Changing a minibinder against a NUDIX hydrolase domain-containing protein

The surface covered by the binder centred on a target helix, where a leucine and a phenylalanine lay among charged side chains, and extended onto a neighbouring strand and loops. The target was a NUDIX hydrolase domain-containing protein from the Rhizobium/Agrobacterium group, and the binder was a helical design of 67 residues. Every structure and effect described here was predicted by a model, with nothing measured in a laboratory.

Target sequence: MLANDNKSPSGDLAREIAQAGAICYRRADDGRLEVLMVGSRRNGRWGVPKGHLAAGESSDLTASRESFEEAGVIGSVDRAVFGSFTYRKDSTPHRYHVAVHLLEVTGISDDYPEKTIRKKAWFPLDAAVTEASQPGLRALMVKLANSMRVPSF

Starting binder sequence: HDERYALVPLLALRRQLEKAEAGDPDYTAEDFLKVFRVAARYARDFPDIREAAEEVLRRYEAFLRSQ

Each mutant was compared with the parent sequence, meaning the best design up to that point. The first had leucine in place of Arg4, a residue on the binder's first helix that formed a salt bridge with target Asp60 and lay against the like-charged target Arg79. Predicted binding was essentially unchanged, and arginine stayed. The leucine only grazed target Leu61, so losing an attraction may have been offset by losing a repulsion.

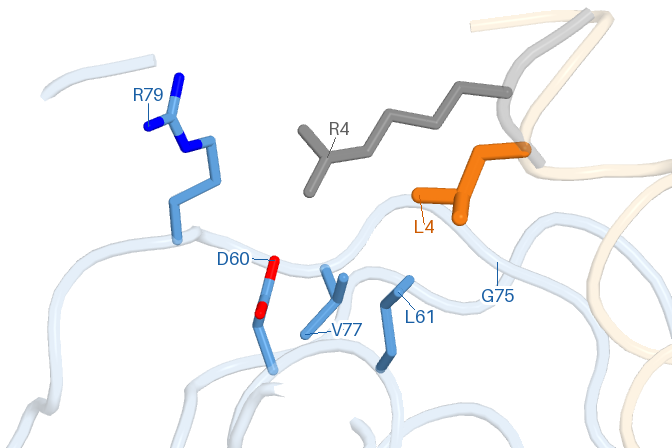
Leucine (orange) in place of Arg4 (gray), with target Asp60, Leu61 and Arg79 among the residues in blue. Only one of the repeated predictions is pictured each time, with dashes for its possible hydrogen bonds; the text goes by what most predictions agree on, which may be fewer bonds.

The next mutant had phenylalanine in place of Asp31 and glutamine in place of Arg37, both on the second helix. Asp31 had rested on target Pro113, while Arg37 paired with target Asp111. By the model, this mutant was far less likely to bind, and it was dropped. It could not be placed reliably on the target. The missing charge or the bulky ring could have been responsible.

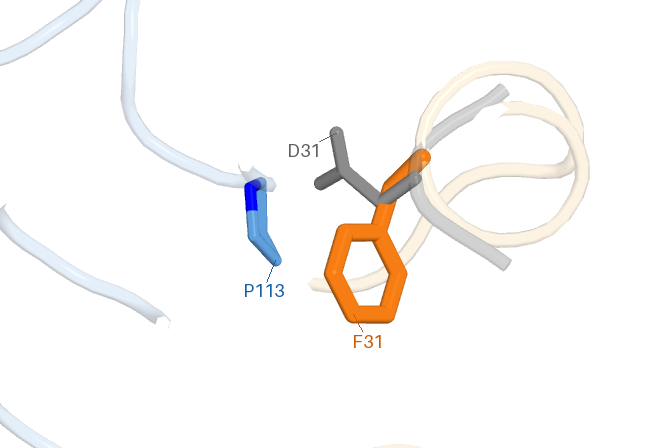
Phenylalanine in place of Asp31, overlaid on the parent's pose beside target Pro113.

Tyrosine in place of Glu18 altered a first-helix residue that just brushed target Ala54. The change was predicted to be neutral and was not kept. The ring found no lasting partner, suggesting a position at the margin of the interface.

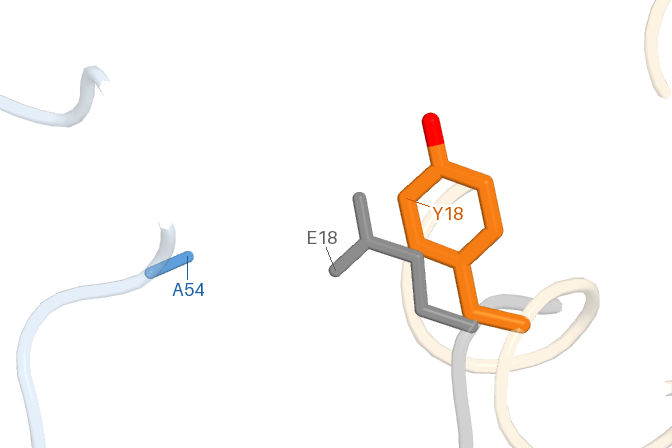
Tyrosine in place of Glu18, with target Ala54.

Then came leucine in place of Pro9, which sat within the first helix and scarcely reached target Ile74. Predicted binding was much stronger, and this mutant became the parent sequence. The leucine settled against target Phe68. Elsewhere, binder Tyr5 gained a hydrogen bond to the backbone of target Val73, and binder Val8 and Leu11 reached target Arg65 and Glu57 respectively, while binder Ala12 lost touch with target Glu69. Proline lacks the backbone hydrogen needed for helical hydrogen bonding, so leucine probably both regularized the helix and covered more hydrophobic surface.

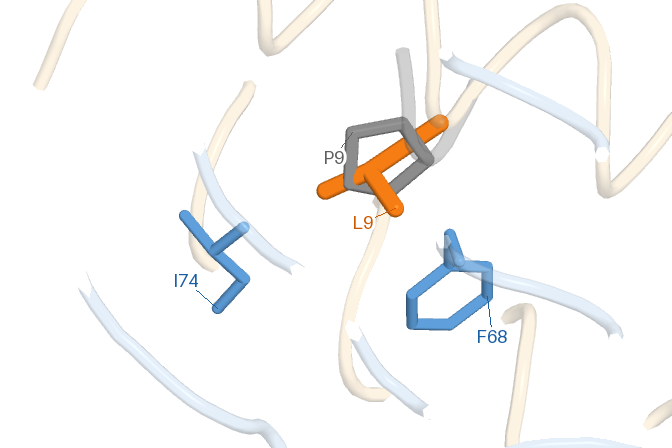
Leucine in place of Pro9, with target Phe68 and Ile74.

Alanine in place of Leu11 was combined with glutamate in place of Lys34. Leu11 had lain against target Glu57 and Leu61, and Lys34, on the second helix, against target Asp111. Predicted affinity was far lower, and neither change was kept. The model gave no dependable arrangement of the complex. Alanine may have left a gap, and glutamate may have repelled the target aspartate, but the effects were not separated.

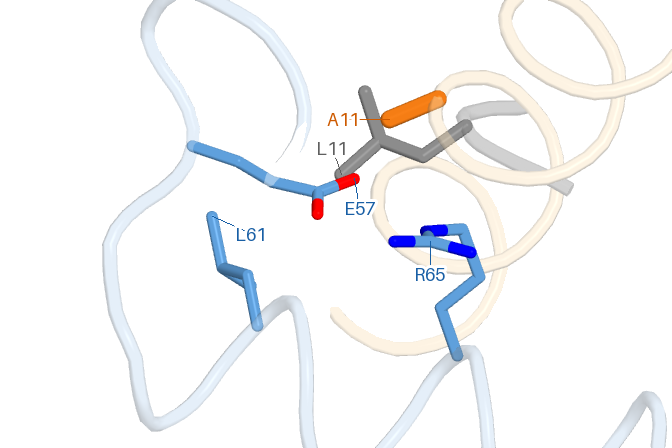
Alanine in place of Leu11, overlaid on the parent's pose with target Glu57, Leu61 and Arg65.

Another mutant carried isoleucine in place of Lys34 and glutamate in place of Arg37. Both old residues had met target Asp111, the arginine through a salt bridge. The pair was predicted to be strongly deleterious and was discarded. Its position on the target was uncertain, but replacing two positive side chains with a neutral and a negative one plausibly made this helix a poor match for the aspartate.

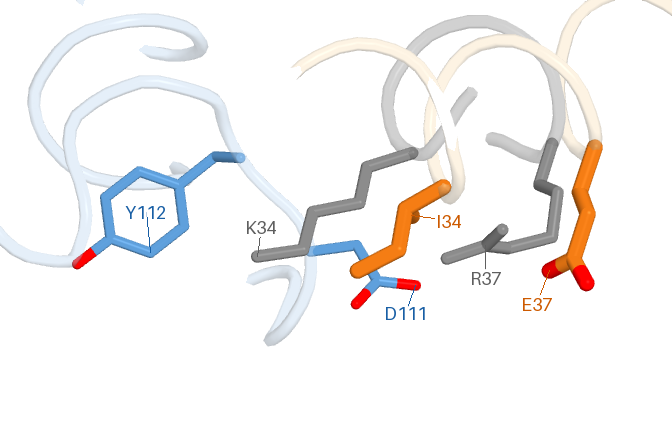
Isoleucine in place of Lys34 and glutamate in place of Arg37, overlaid on the parent's pose with target Asp111 and Tyr112.

Threonine in place of Asp31 revisited the contact with target Pro113. Predicted affinity stayed about level, and the parent sequence stood. Threonine still leaned on the proline, which binder Gln16 now touched too, so a negative charge seemed unnecessary here.

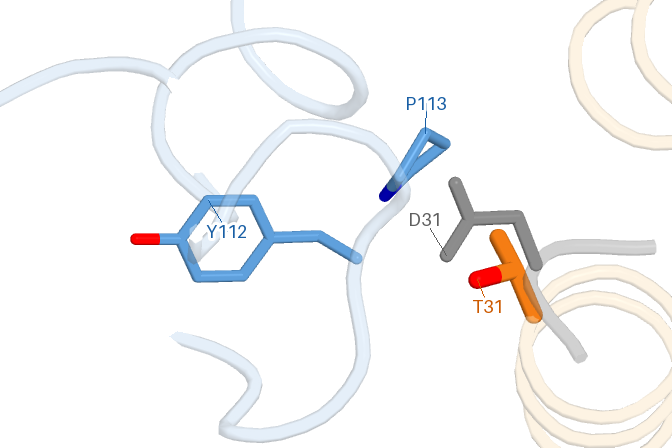
Threonine in place of Asp31, with target Tyr112 and Pro113.

Next were tryptophan in place of Val8 and glutamate in place of Asp26. Val8 had nestled against target Ser64 and Arg65, while Asp26, in a binder loop, formed a salt bridge with target Arg41. Predicted binding was much weaker, and the mutant was set aside. No trustworthy bound structure emerged. Tryptophan may have been too large to fit between the binder and target helices, although the longer acid could also have disturbed the salt bridge.

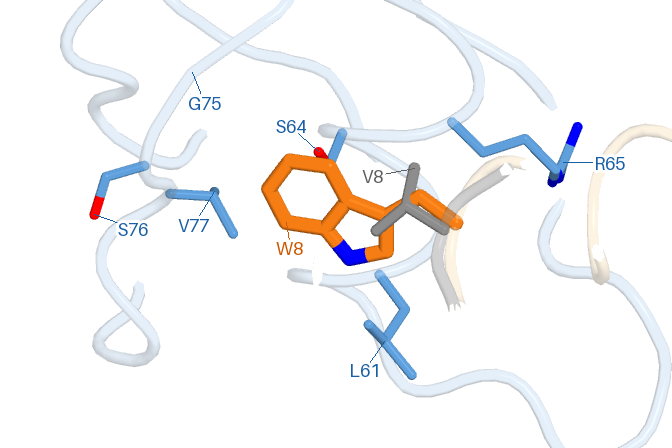
Tryptophan in place of Val8, overlaid on the parent's pose with target residues including Leu61, Ser64 and Arg65.

Glutamine in place of Tyr5 came with glutamate in place of the binder's own Arg41. Tyr5 had touched target Ile74 and hydrogen-bonded to the backbone of target Val73, whereas the arginine, on the second helix, had no steady partner. The model judged this mutant more likely to bind, and both changes entered the parent sequence. Gln5 kept the Ile74 contact and bonded to the backbone of target Gly75, while binder Glu41 stayed free of the target. The amide may have suited the strand better, but a contribution from the charge reversal could not be excluded.

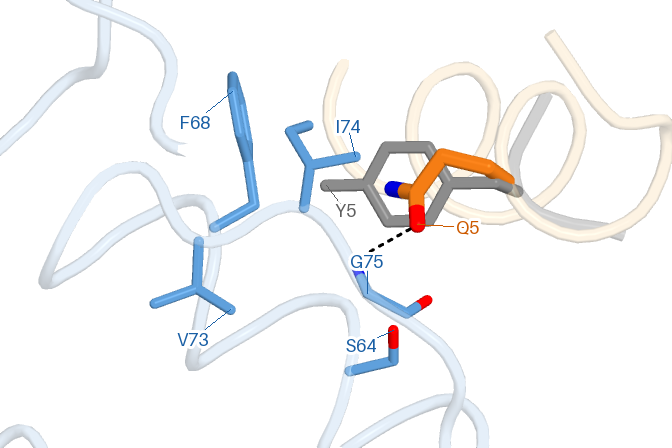
Glutamine in place of Tyr5, with target residues including Val73, Ile74 and Gly75.

Serine in place of Asp48 changed a third-helix residue with no regular target contact. It was predicted to be neutral and was not adopted. Serine made no lasting contact either, which probably explained the result.

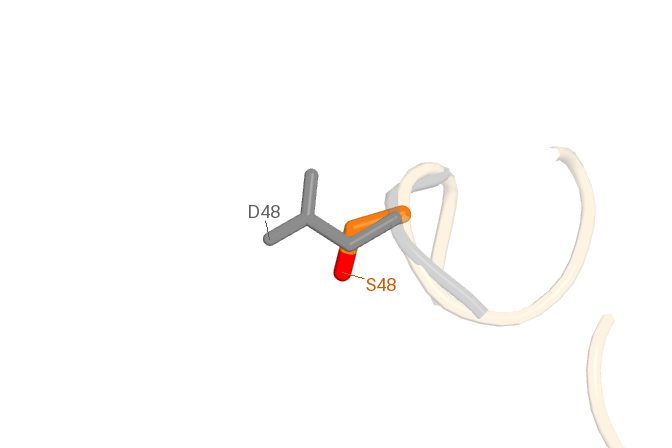
Serine in place of Asp48, with no target residue near enough to draw.

Tyrosine in place of His1, at the binder's tip, was paired with histidine in place of Leu57, on the third helix. Neither old residue had engaged the target. The mutant was about as likely to bind, by the model, and the parent sequence was retained. Both new side chains likewise appeared to lie outside the interface.

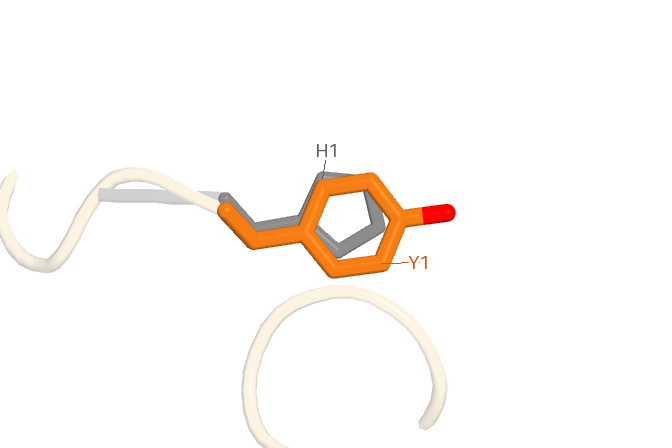
Tyrosine in place of His1, with no target residue close enough to show.

Aspartate in place of Ala12 changed a first-helix residue that sat against target Phe68. Predicted affinity fell sharply, so alanine remained. The aspartate pressed against target Arg65 and Glu69. Repulsion from that glutamate, and the cost of putting a charge beside an aromatic ring, probably outweighed any attraction to the arginine.

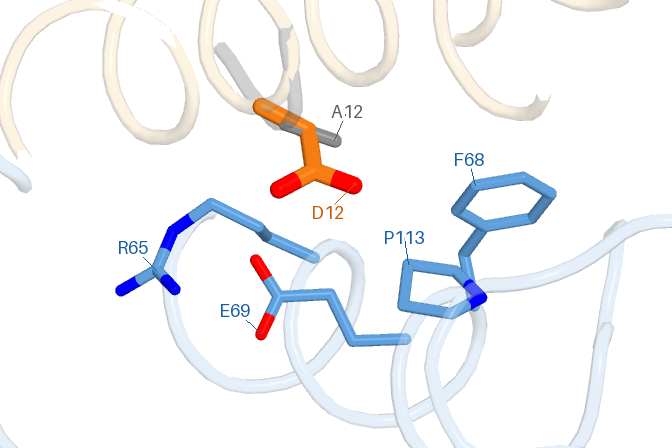
Aspartate in place of Ala12, with target Arg65, Phe68, Glu69 and Pro113.

Tyrosine in place of His1 returned, now with isoleucine in place of Asp31. Of the old residues, only Asp31 had held a contact, with target Pro113. The combination was predicted to be strongly deleterious and was rejected. Neither new residue touched the target consistently, and binder Val38 came away from target Phe68. Because the tyrosine had been tolerated earlier, isoleucine was the likelier cause. Threonine, similarly branched, had also been tolerated, so greater bulk or lost polarity may have shifted the second helix.

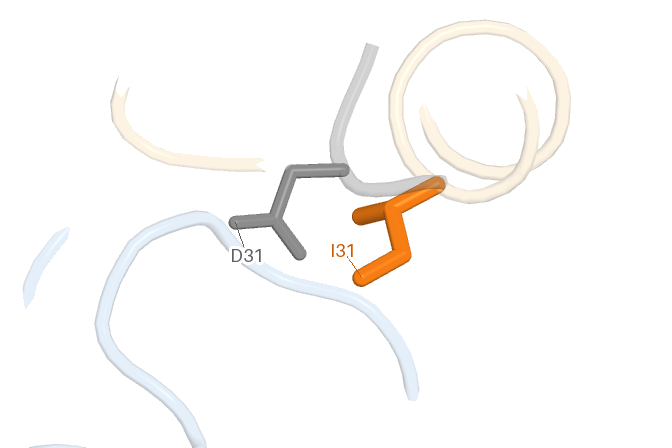
Isoleucine in place of Asp31, with the parent overlaid on the mutant's pose and no target residue near enough to draw.

The following mutant had isoleucine in place of Val8 and leucine in place of Arg15, both on the first helix. Val8 had contacted target Ser64 and Arg65, while Arg15 formed a salt bridge with target Glu66 despite lying near target Arg65. Predicted binding was weaker, and the parent sequence stayed. Ile8 additionally reached target Leu61, which binder Arg4 no longer touched, and Leu15 lay against target Ala54 and Arg65. The lost salt bridge or crowding at position 8 could have accounted for the decline.

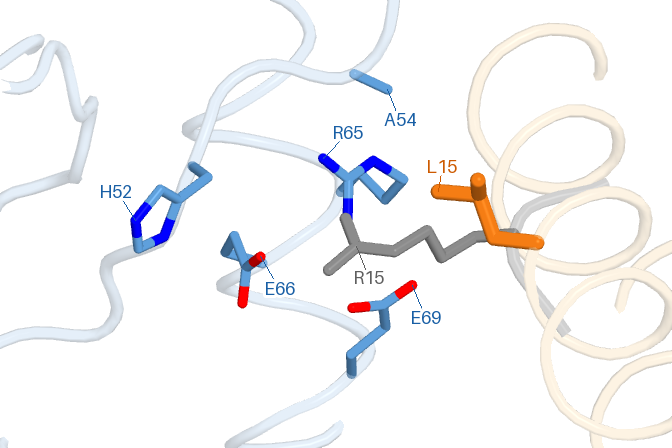
Leucine in place of Arg15, with target residues including Ala54, Arg65 and Glu66.

Histidine in place of Arg15 and glutamate in place of Asp31 changed the partners of target Glu66 and Pro113, respectively. Together they were predicted to be neutral, and they were not carried forward. His15 hydrogen-bonded to target Arg65 and Glu69, perhaps making up for the salt bridge, while Glu31 preserved the proline contact.

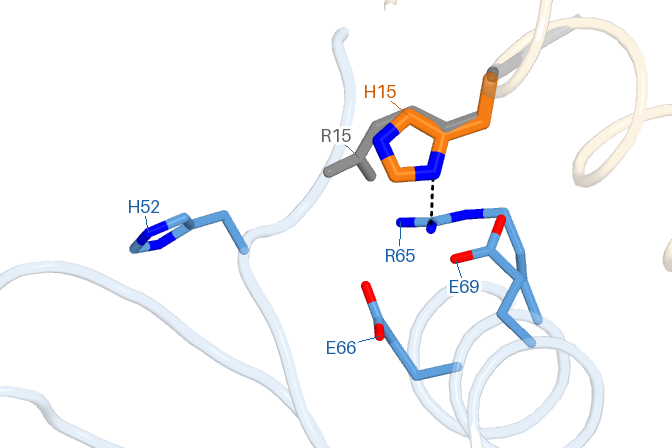
Histidine in place of Arg15, with target His52, Arg65, Glu66 and Glu69.

Lysine in place of Arg4 changed a residue that paired with target Asp60 and touched target Leu61 and Arg79. Predicted affinity hardly moved, and arginine was retained. Lysine kept the salt bridge and the Leu61 contact but no longer lay against Arg79, apparently an even exchange.

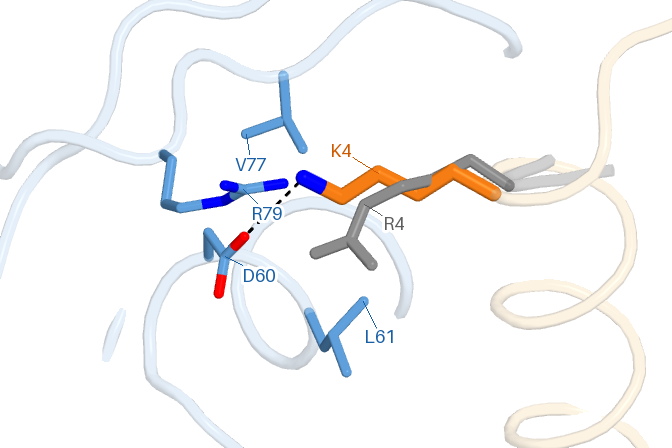
Lysine in place of Arg4, with target Asp60, Leu61, Val77 and Arg79.

The best design overall thus carried glutamine in place of Tyr5, leucine in place of Pro9 and glutamate in place of binder Arg41. Its predicted binding was far stronger than that of the starting design, and its interface was modelled with confidence.

Final binder sequence: HDERQALVLLLALRRQLEKAEAGDPDYTAEDFLKVFRVAAEYARDFPDIREAAEEVLRRYEAFLRSQ

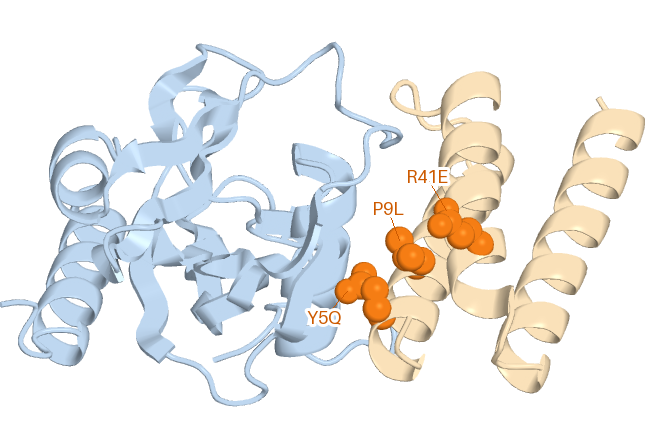
The final complex, with the target pale blue, the binder pale orange and the side chains changed from the start as orange spheres.

Against this target, the predictions favored a first helix with a nonpolar face, above all leucine rather than proline at position 9, against target Phe68 and Ile74. Around it, the favored design had a compact valine at 8, leucine at 11 over target Leu61, and alanine at 12, with binder Val35 and Val38 covering Phe68 from the second helix. Polar residues lined the rim: glutamine at 5 for the target's strand backbone, a hydrogen-bonding side chain at 15, aspartate at 26 for target Arg41, and positive charges at 34 and 37 for target Asp111. Position 4 was permissive. The clearest thing to avoid was aspartate at 12. With less certainty, because those changes came in pairs, the predictions also disfavored extra bulk at 8, a small residue at 11, hydrophobic residues at 15 or 31, and loss of the positive charges facing target Asp111.